Designing a minibinder for secondary thiamine-phosphate synthase enzyme

The target is secondary thiamine-phosphate synthase enzyme from Zetaproteobacteria.

Target sequence: MKQFQKTLVIQCHEQGFNDFTRALKMEVHQANFDGGLLNLFTQDVGCSLSIQEKNGPGNRQKMEIMTGHQATEAHAKADLHEVDLHDHTRMAMTTPSLTIPIQNGRPVLGTWQAVCLYEHHSHAKTRHIFLHIVGN

Starting binder sequence: GFEEDEKGKIFIRVPVPLKVGGVTKTITQKLDISRFKNSPPMFYITERIEDKTVLFRIIYDPKKKEVKPQVFVYTEEEWNNPDN

Modelled complex:
Amino acid sequence: MKQFQKTLVIQCHEQGFNDFTRALKMEVHQANFDGGLLNLFTQDVGCSLSIQEKNGPGNRQKMEIMTGHQATEAHAKADLHEVDLHDHTRMAMTTPSLTIPIQNGRPVLGTWQAVCLYEHHSHAKTRHIFLHIVGN
Amino acid sequence: GFEEDEKGKIFIRVPVPLKVGGVTKTITQKLDISRFKNSPPMFYITERIEDKTVLFRIIYDPKKKEVKPQVFVYTEEEWNNPDN
């Protein structure tokens, strides 16, 4: 039984989902486990972890709203209620941790599953995710 | 190897294996190391440079006070491939 611990530092440019699946796969590969449990824990307030569908409707809808919100000043005022709804929805997404099994040296993820950090603030810069693997 | 500012931030110049106008591109990366006194972090930074996505994977060793960058360049097709 061995353990591996590392802090991943992810740069977030704007509010929304940050897909770090590639970084996660690279770290699991480097850590060289045949099987085990991978735990992820956010070390920052204002972000959360989730499993999302790659190119899912939630990501598309968020992108359209953010683009529209920044594109017009008139729509910025008209979108005040929509901004409040976005903040309320984002605040409900408060999951700080995920556990993902490792099998055959890989995280057990479906082809269309993405591991995401959701940034709740509009101009956050960097976020810290603690990676902890226990296994063989 | 490097100087840390009063807020625990460092700047490193990282060459990218891309030529822009016939010249190799170098990107300055700003890393916040203030939280890491004993345990090495791994920084992941993604930037769009022309039609490519450049992934910076940078380890900071707090005991040796060293940084070691790795740089990966992906086409749009490679970056969006679900098997990667």

All structures and outcomes here come from a predictive model, and none has been tested in the laboratory.

1. E78R+P82H is predicted to be severely damaging. In the starting design, the first incumbent, loop residue P82 rests against target T111 and W112 and hydrogen-bonds through its backbone to target K54, while helical E78 only grazes target R22. The model cannot place the variant reliably. Histidine may fit poorly where proline lay, and arginine may repel R22.

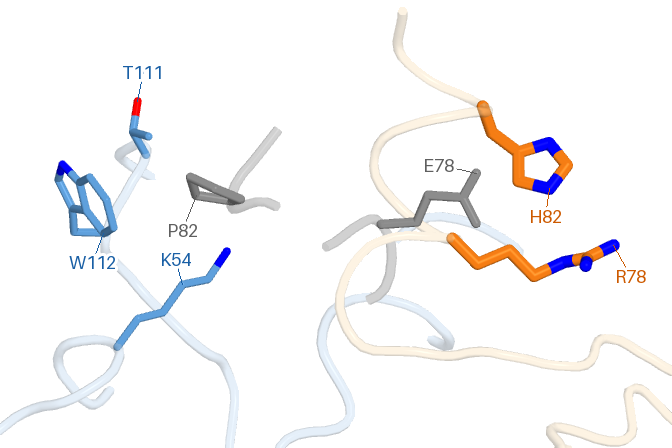
P82H and E78R overlaid on the earlier pose near target K54, T111 and W112, with old side chains gray, new ones orange and target residues blue. Dashes in these pictures mark polar contacts in a single prediction; the description keeps to bonds found in a majority of the models.

2. With R35N+M42F+R57V, predicted affinity decreases sharply, and the docking becomes uncertain. The incumbent has two salt bridges, from loop residue R35 to target D44 and from R57, on strand 5, to target E27. Neither replacement can supply that charge. Phenylalanine also adds bulk on strand 4, where M42 touches target K6 and pairs its backbone with target T7 and V9.

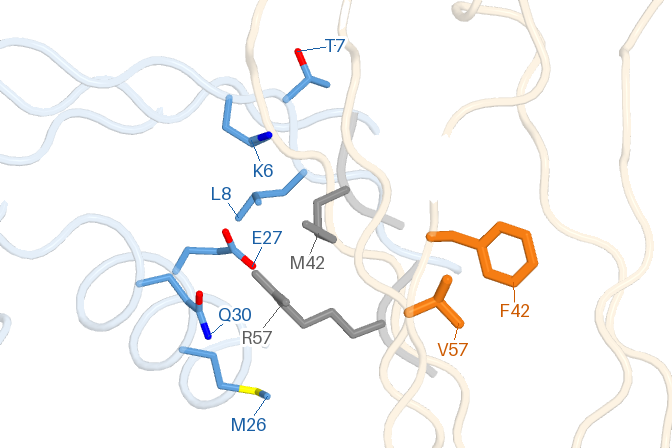
M42F and R57V overlaid on the earlier pose near target K6, T7 and E27.

3. P41A+E78L+W79F is far less likely to bind, by the model, which finds no dependable arrangement. Binder P41 and E78 have only glancing contacts, whereas helical W79 lies against target R22 and hydrogen-bonds to it through the backbone. Tryptophan offers arginine a broader face than phenylalanine does, a plausible loss that cannot be separated from the other changes.

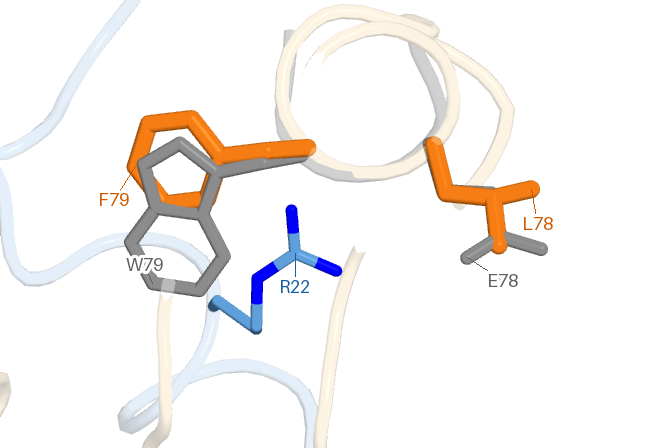
W79F and E78L overlaid on the earlier pose beside target R22.

4. Predicted binding is much weaker for Y74E+E78Y, whose position on the target is unresolved. Binder Y74, on strand 6, also leans on target R22. Glutamate might seem a natural partner for arginine, but it gives up the ring contact, and a new tyrosine at the peripheral position 78 does not appear to compensate.

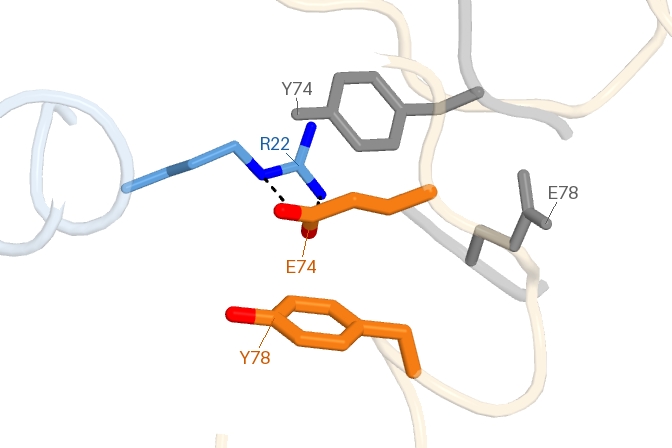
Y74E and E78Y beside target R22.

5. I59D+V71P is predicted to be advantageous and becomes the incumbent. Binder position 59, on strand 5, only brushes target K6 before and after, and position 71, on strand 6, has no persistent target contact in either form. Aspartate may offer the lysine some electrostatic attraction, but the contacts do not explain the gain.

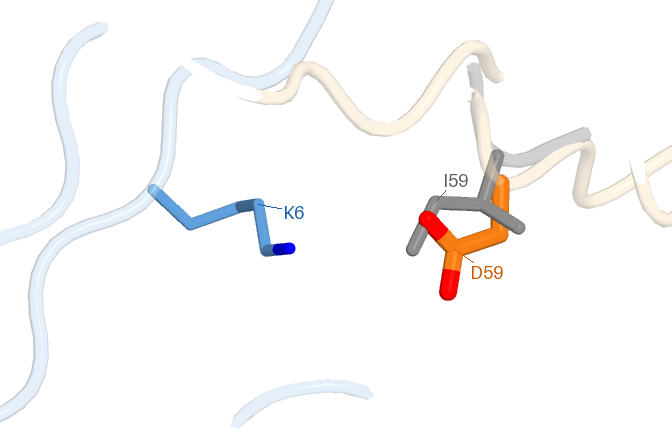
I59D near target K6.

6. Y44F+L55I causes a large decrease in predicted affinity and leaves no reliable complex. Binder Y44, on strand 4, pairs its backbone with target V9, touches target A23 and E27, and hydrogen-bonds to E27 and the A23 backbone. Phenylalanine keeps the ring but lacks the hydroxyl. On strand 5, L55 fits against target R22 and M26, and isoleucine branches differently. Either conservative change could disturb the fit to this target helix.

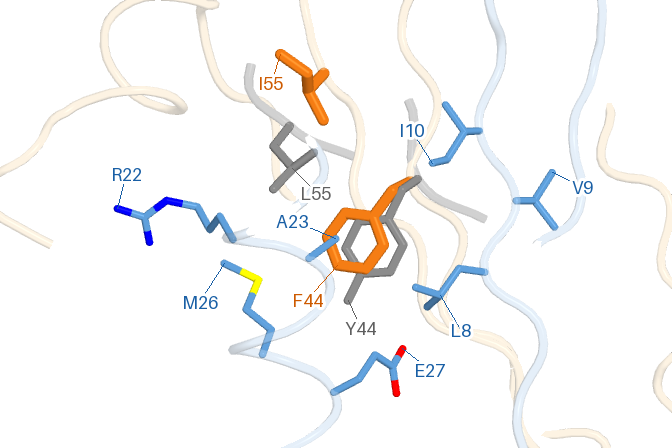
Y44F and L55I near target V9, R22, A23, M26 and E27.

7. Predicted binding is weaker with M42T+F56Y+V67S. Binder T42 keeps the backbone pairing and adds a hydrogen bond to target K6, but loses methionine's contact with target E27. Binder R35 gains a hydrogen bond to the backbone of target Q43, while binder R57 comes near the like charge of K6. Positions 56 and 67 make no lasting target contact, so any cost there may arise within the binder's own sheet.

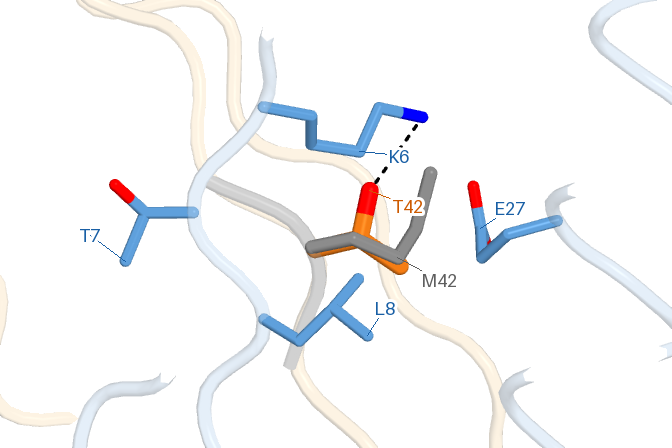
M42T near target K6, T7, L8 and E27.

8. The model rates F43Y+I45V+F72M far less likely to bind and cannot settle on a placement. In the incumbent, F43 on strand 4 covers target V9, F72 on strand 6 meets target M26, and I45 has no consistent contact. Adding a hydroxyl to one ring and replacing the other with a flexible chain may spoil two nonpolar contacts.

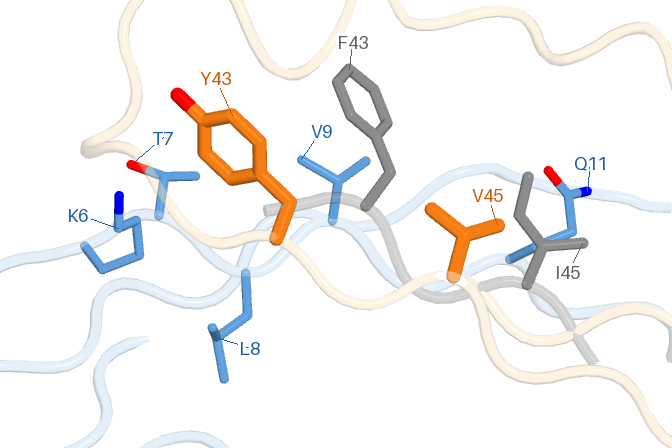
F43Y and I45V overlaid on the earlier pose near target V9 and Q11.

9. P41E+P82D is predicted to be highly damaging, with no trustworthy bound structure. Binder P41 skirts target K6, T7 and V9, and P82 sits against target W112. Both changes free a constrained loop backbone and introduce charge, and aspartate is probably a poor partner for the tryptophan ring.

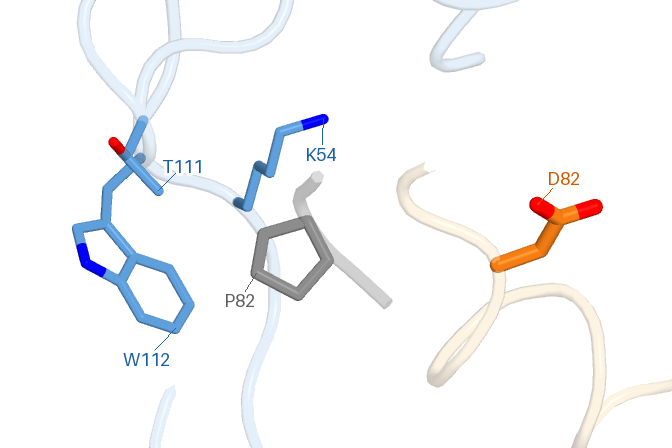
P82D overlaid on the earlier pose near target K54, T111 and W112.

10. Predicted affinity decreases steeply for F43L+Y74R, and the binding geometry is again uncertain. Leucine keeps binder position 43 nonpolar but offers target V9 less surface. Arginine at position 74 replaces a ring touching target R22 with a like charge. Together with trial 4, this suggests that the ring is more useful there than either charge, although neither trial isolates it.

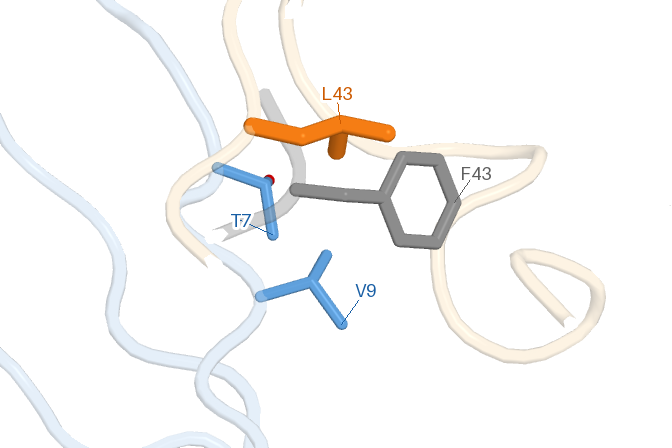
F43L overlaid on the earlier pose near target T7 and V9.

11. R35Y+F36E+P82F has much weaker predicted binding and cannot be docked with confidence. Binder R35 bridges to target D44 and both touches and hydrogen-bonds to target H128, while its loop neighbor F36 nestles against target T7, V9 and H128. The changes remove the positive charge and put an acid on a partly nonpolar patch. Phenylalanine at position 82 may also be too large for proline's place beside target W112.

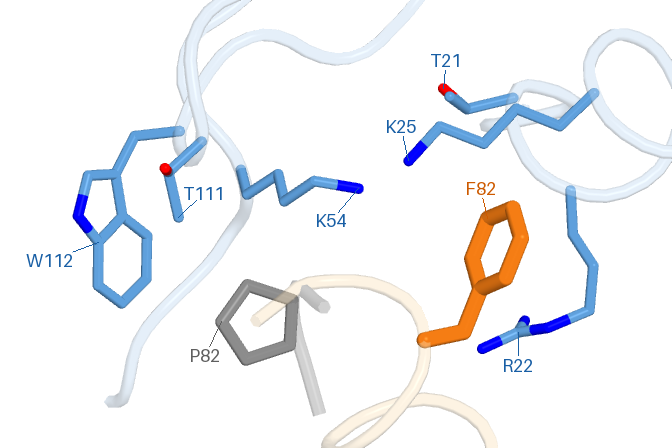
P82F overlaid on the earlier pose near target K54, T111 and W112.

12. By the model, R35H+L55G+W79A is much less likely to bind, and no clear pose emerges. Histidine is shorter than arginine and mostly uncharged, making it an unlikely substitute opposite target D44. Glycine and alanine strip away the binder side chains that L55 and W79 laid against target R22 and, for L55, M26.

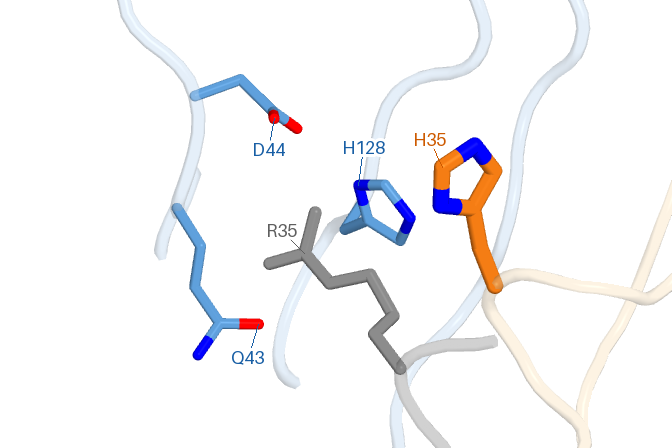
R35H near target Q43, D44 and H128.

13. P40D+P82E is predicted to be very damaging, leaving the complex ill defined. Binder P40 lies in a loop just within reach of target K6 and T7. As in trial 9, two prolines become acids, so added flexibility and loss of the proline contact with target W112 are both possible causes.

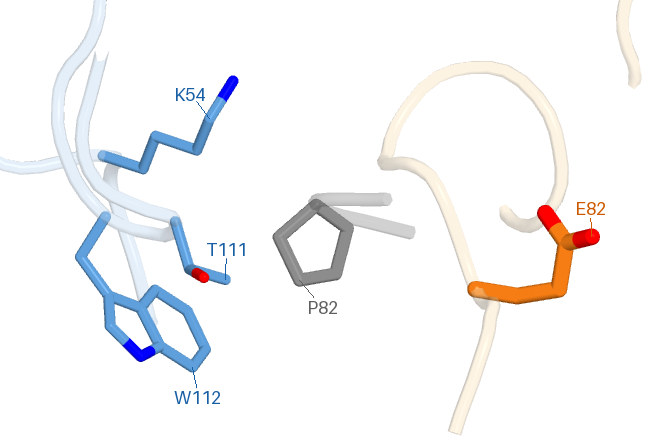
P82E overlaid on the earlier pose near target K54, T111 and W112.

14. With R57T+F72V+W79E, predicted affinity decreases greatly and the model finds no convincing placement. All three binder positions face one target helix: R57 pairs with E27, F72 touches M26 and W79 meets R22. Shorter side chains presumably leave that helix poorly covered, even with a glutamate that could attract R22.

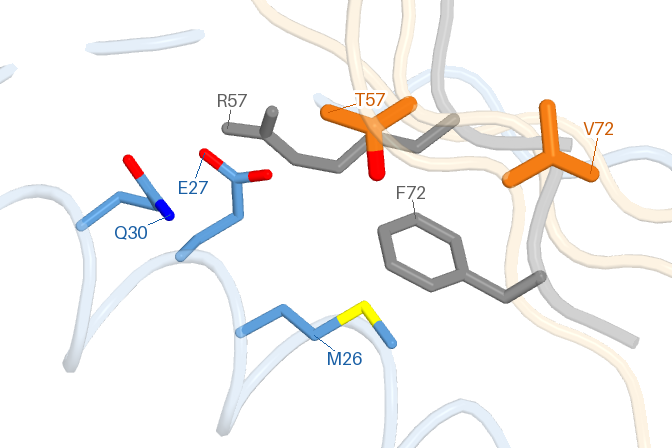
F72V and R57T overlaid on the earlier pose near target M26, E27 and Q30.

15. Predicted binding is far weaker for R57I+N84Y. Binder I57 touches target M26, but the salt bridge to target E27 is gone. Binder Y44 also loses its close fit against E27, and L55 its contact with M26. The terminal residue 84 merely shifts its slight contact from target R22 and K25 to K54. One new nonpolar contact seems a poor exchange for the charge pair and its neighbors.

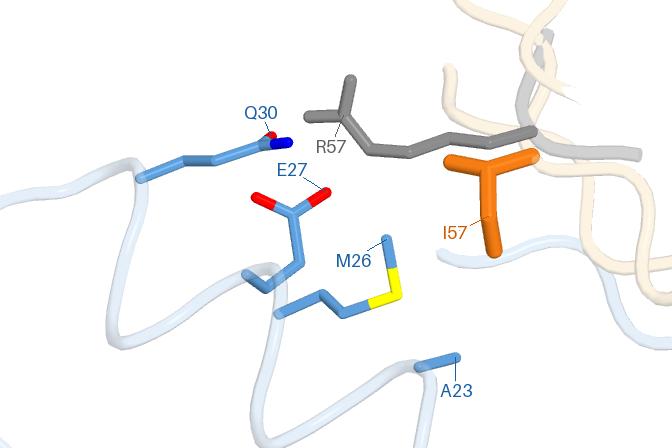
R57I near target A23, M26, E27 and Q30.

16. Predicted affinity increases with M42T+T53V, which becomes the incumbent. As in trial 7, binder T42 keeps the strand pairing, gains a hydrogen bond to target K6 and gives up contact with target E27, while binder R57 approaches K6. Position 53, on strand 5, makes no sustained target contact. Threonine and valine both suit strands, which may help. The opposite outcomes of the two trials suggest that the changes accompanying M42T matter.

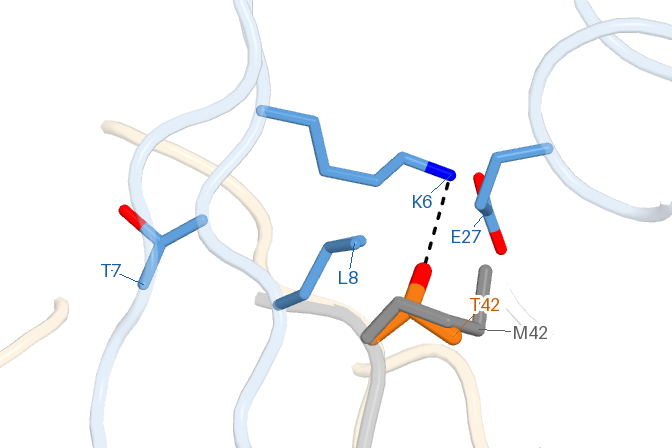
M42T beside target K6, T7, L8 and E27.

17. R35D+P82M is predicted to be strongly damaging. Binder D35 loses arginine's contacts with target D44 and H128, and may be repelled by D44. M82 touches target R22 in place of P82's contacts with target W112 and K54. Binder D83 gains a salt bridge to K54, but Y44 loses its contact with target I10 and its backbone bond to Q11, and T46 loses its backbone bond to target H13. The damage thus appears to spread to the strand pairing.

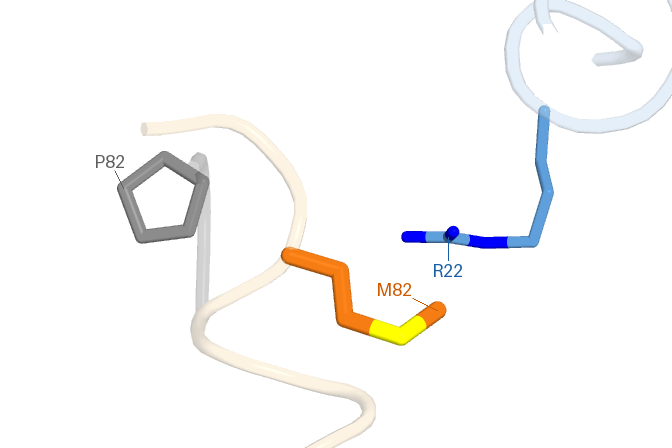
P82M near target R22, with the old binder overlaid on the new pose.

18. T24E+S39E+I45Q is more likely to bind, by the model, and becomes the incumbent. On strand 4, Q45 rests against target Q11, which isoleucine scarcely reached. Neighboring binder T46 gains a backbone hydrogen bond to Q11 and a hydrogen bond to target H13. Glutamine plausibly suits this polar end of the strand, though credit may be shared with positions 24 and 39, which have no regular target contact.

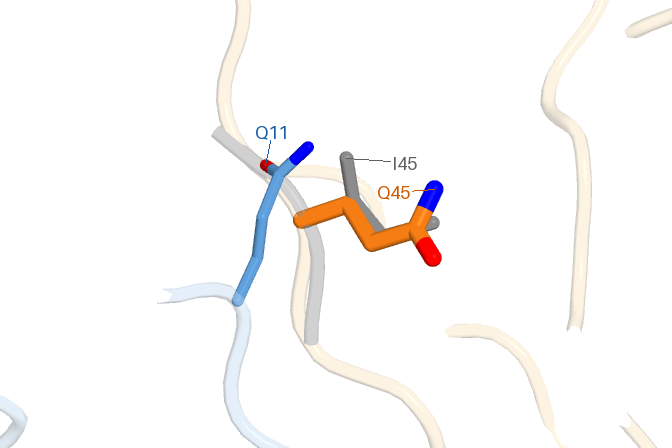
I45Q beside target Q11.

The best design overall carries T24E+S39E+M42T+I45Q+T53V+I59D+V71P, from trials 5, 16 and 18. Its predicted binding is much stronger than that of the starting design, and its interface is modelled with confidence.

Final binder sequence: GFEEDEKGKIFIRVPVPLKVGGVEKTITQKLDISRFKNEPPTFYQTERIEDKVVLFRIDYDPKKKEVKPQPFVYTEEEWNNPDN

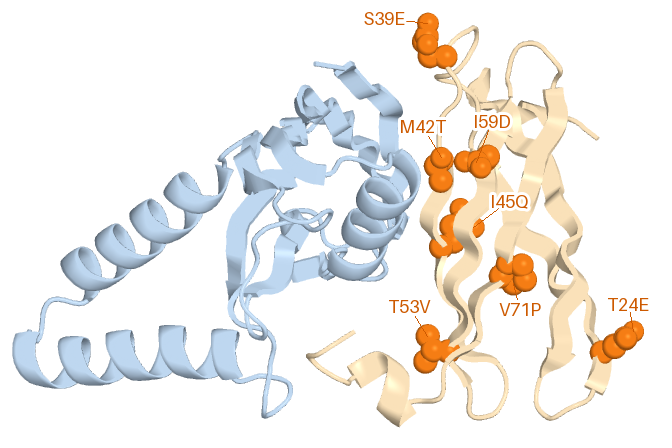
The final complex, with the target pale blue, the binder pale orange and side chains that differ from the start as orange spheres.

The predictions favor a binder that pairs a strand with target T7, V9 and Q11, through the backbone of binder positions 42 to 46. Along it, T42 hydrogen-bonds to target K6, aromatic F43 covers target V9, Y44 offers a ring and hydroxyl to target E27, and polar Q45 and T46 meet target Q11 and H13. Binder F36 adds nonpolar cover over target T7, V9 and H128.

Around that strand, the model favors arginines at binder positions 35 and 57 opposite target D44 and E27, and accommodates an acid at 59, which in the final design bridges to target K6. The target helix bearing R22 and M26 is best served by binder L55 and the aromatic F72, Y74 and W79, and target W112 by compact P82.

The changes to avoid, on these predictions, are removing either arginine, shrinking or charging the side chains against that helix, and replacing P82. Even conservative substitutions at the main contacts appear risky. Every trial combines changes, so these preferences are inferences, but the predicted gains come from keeping those contacts while altering their margins and positions away from the target.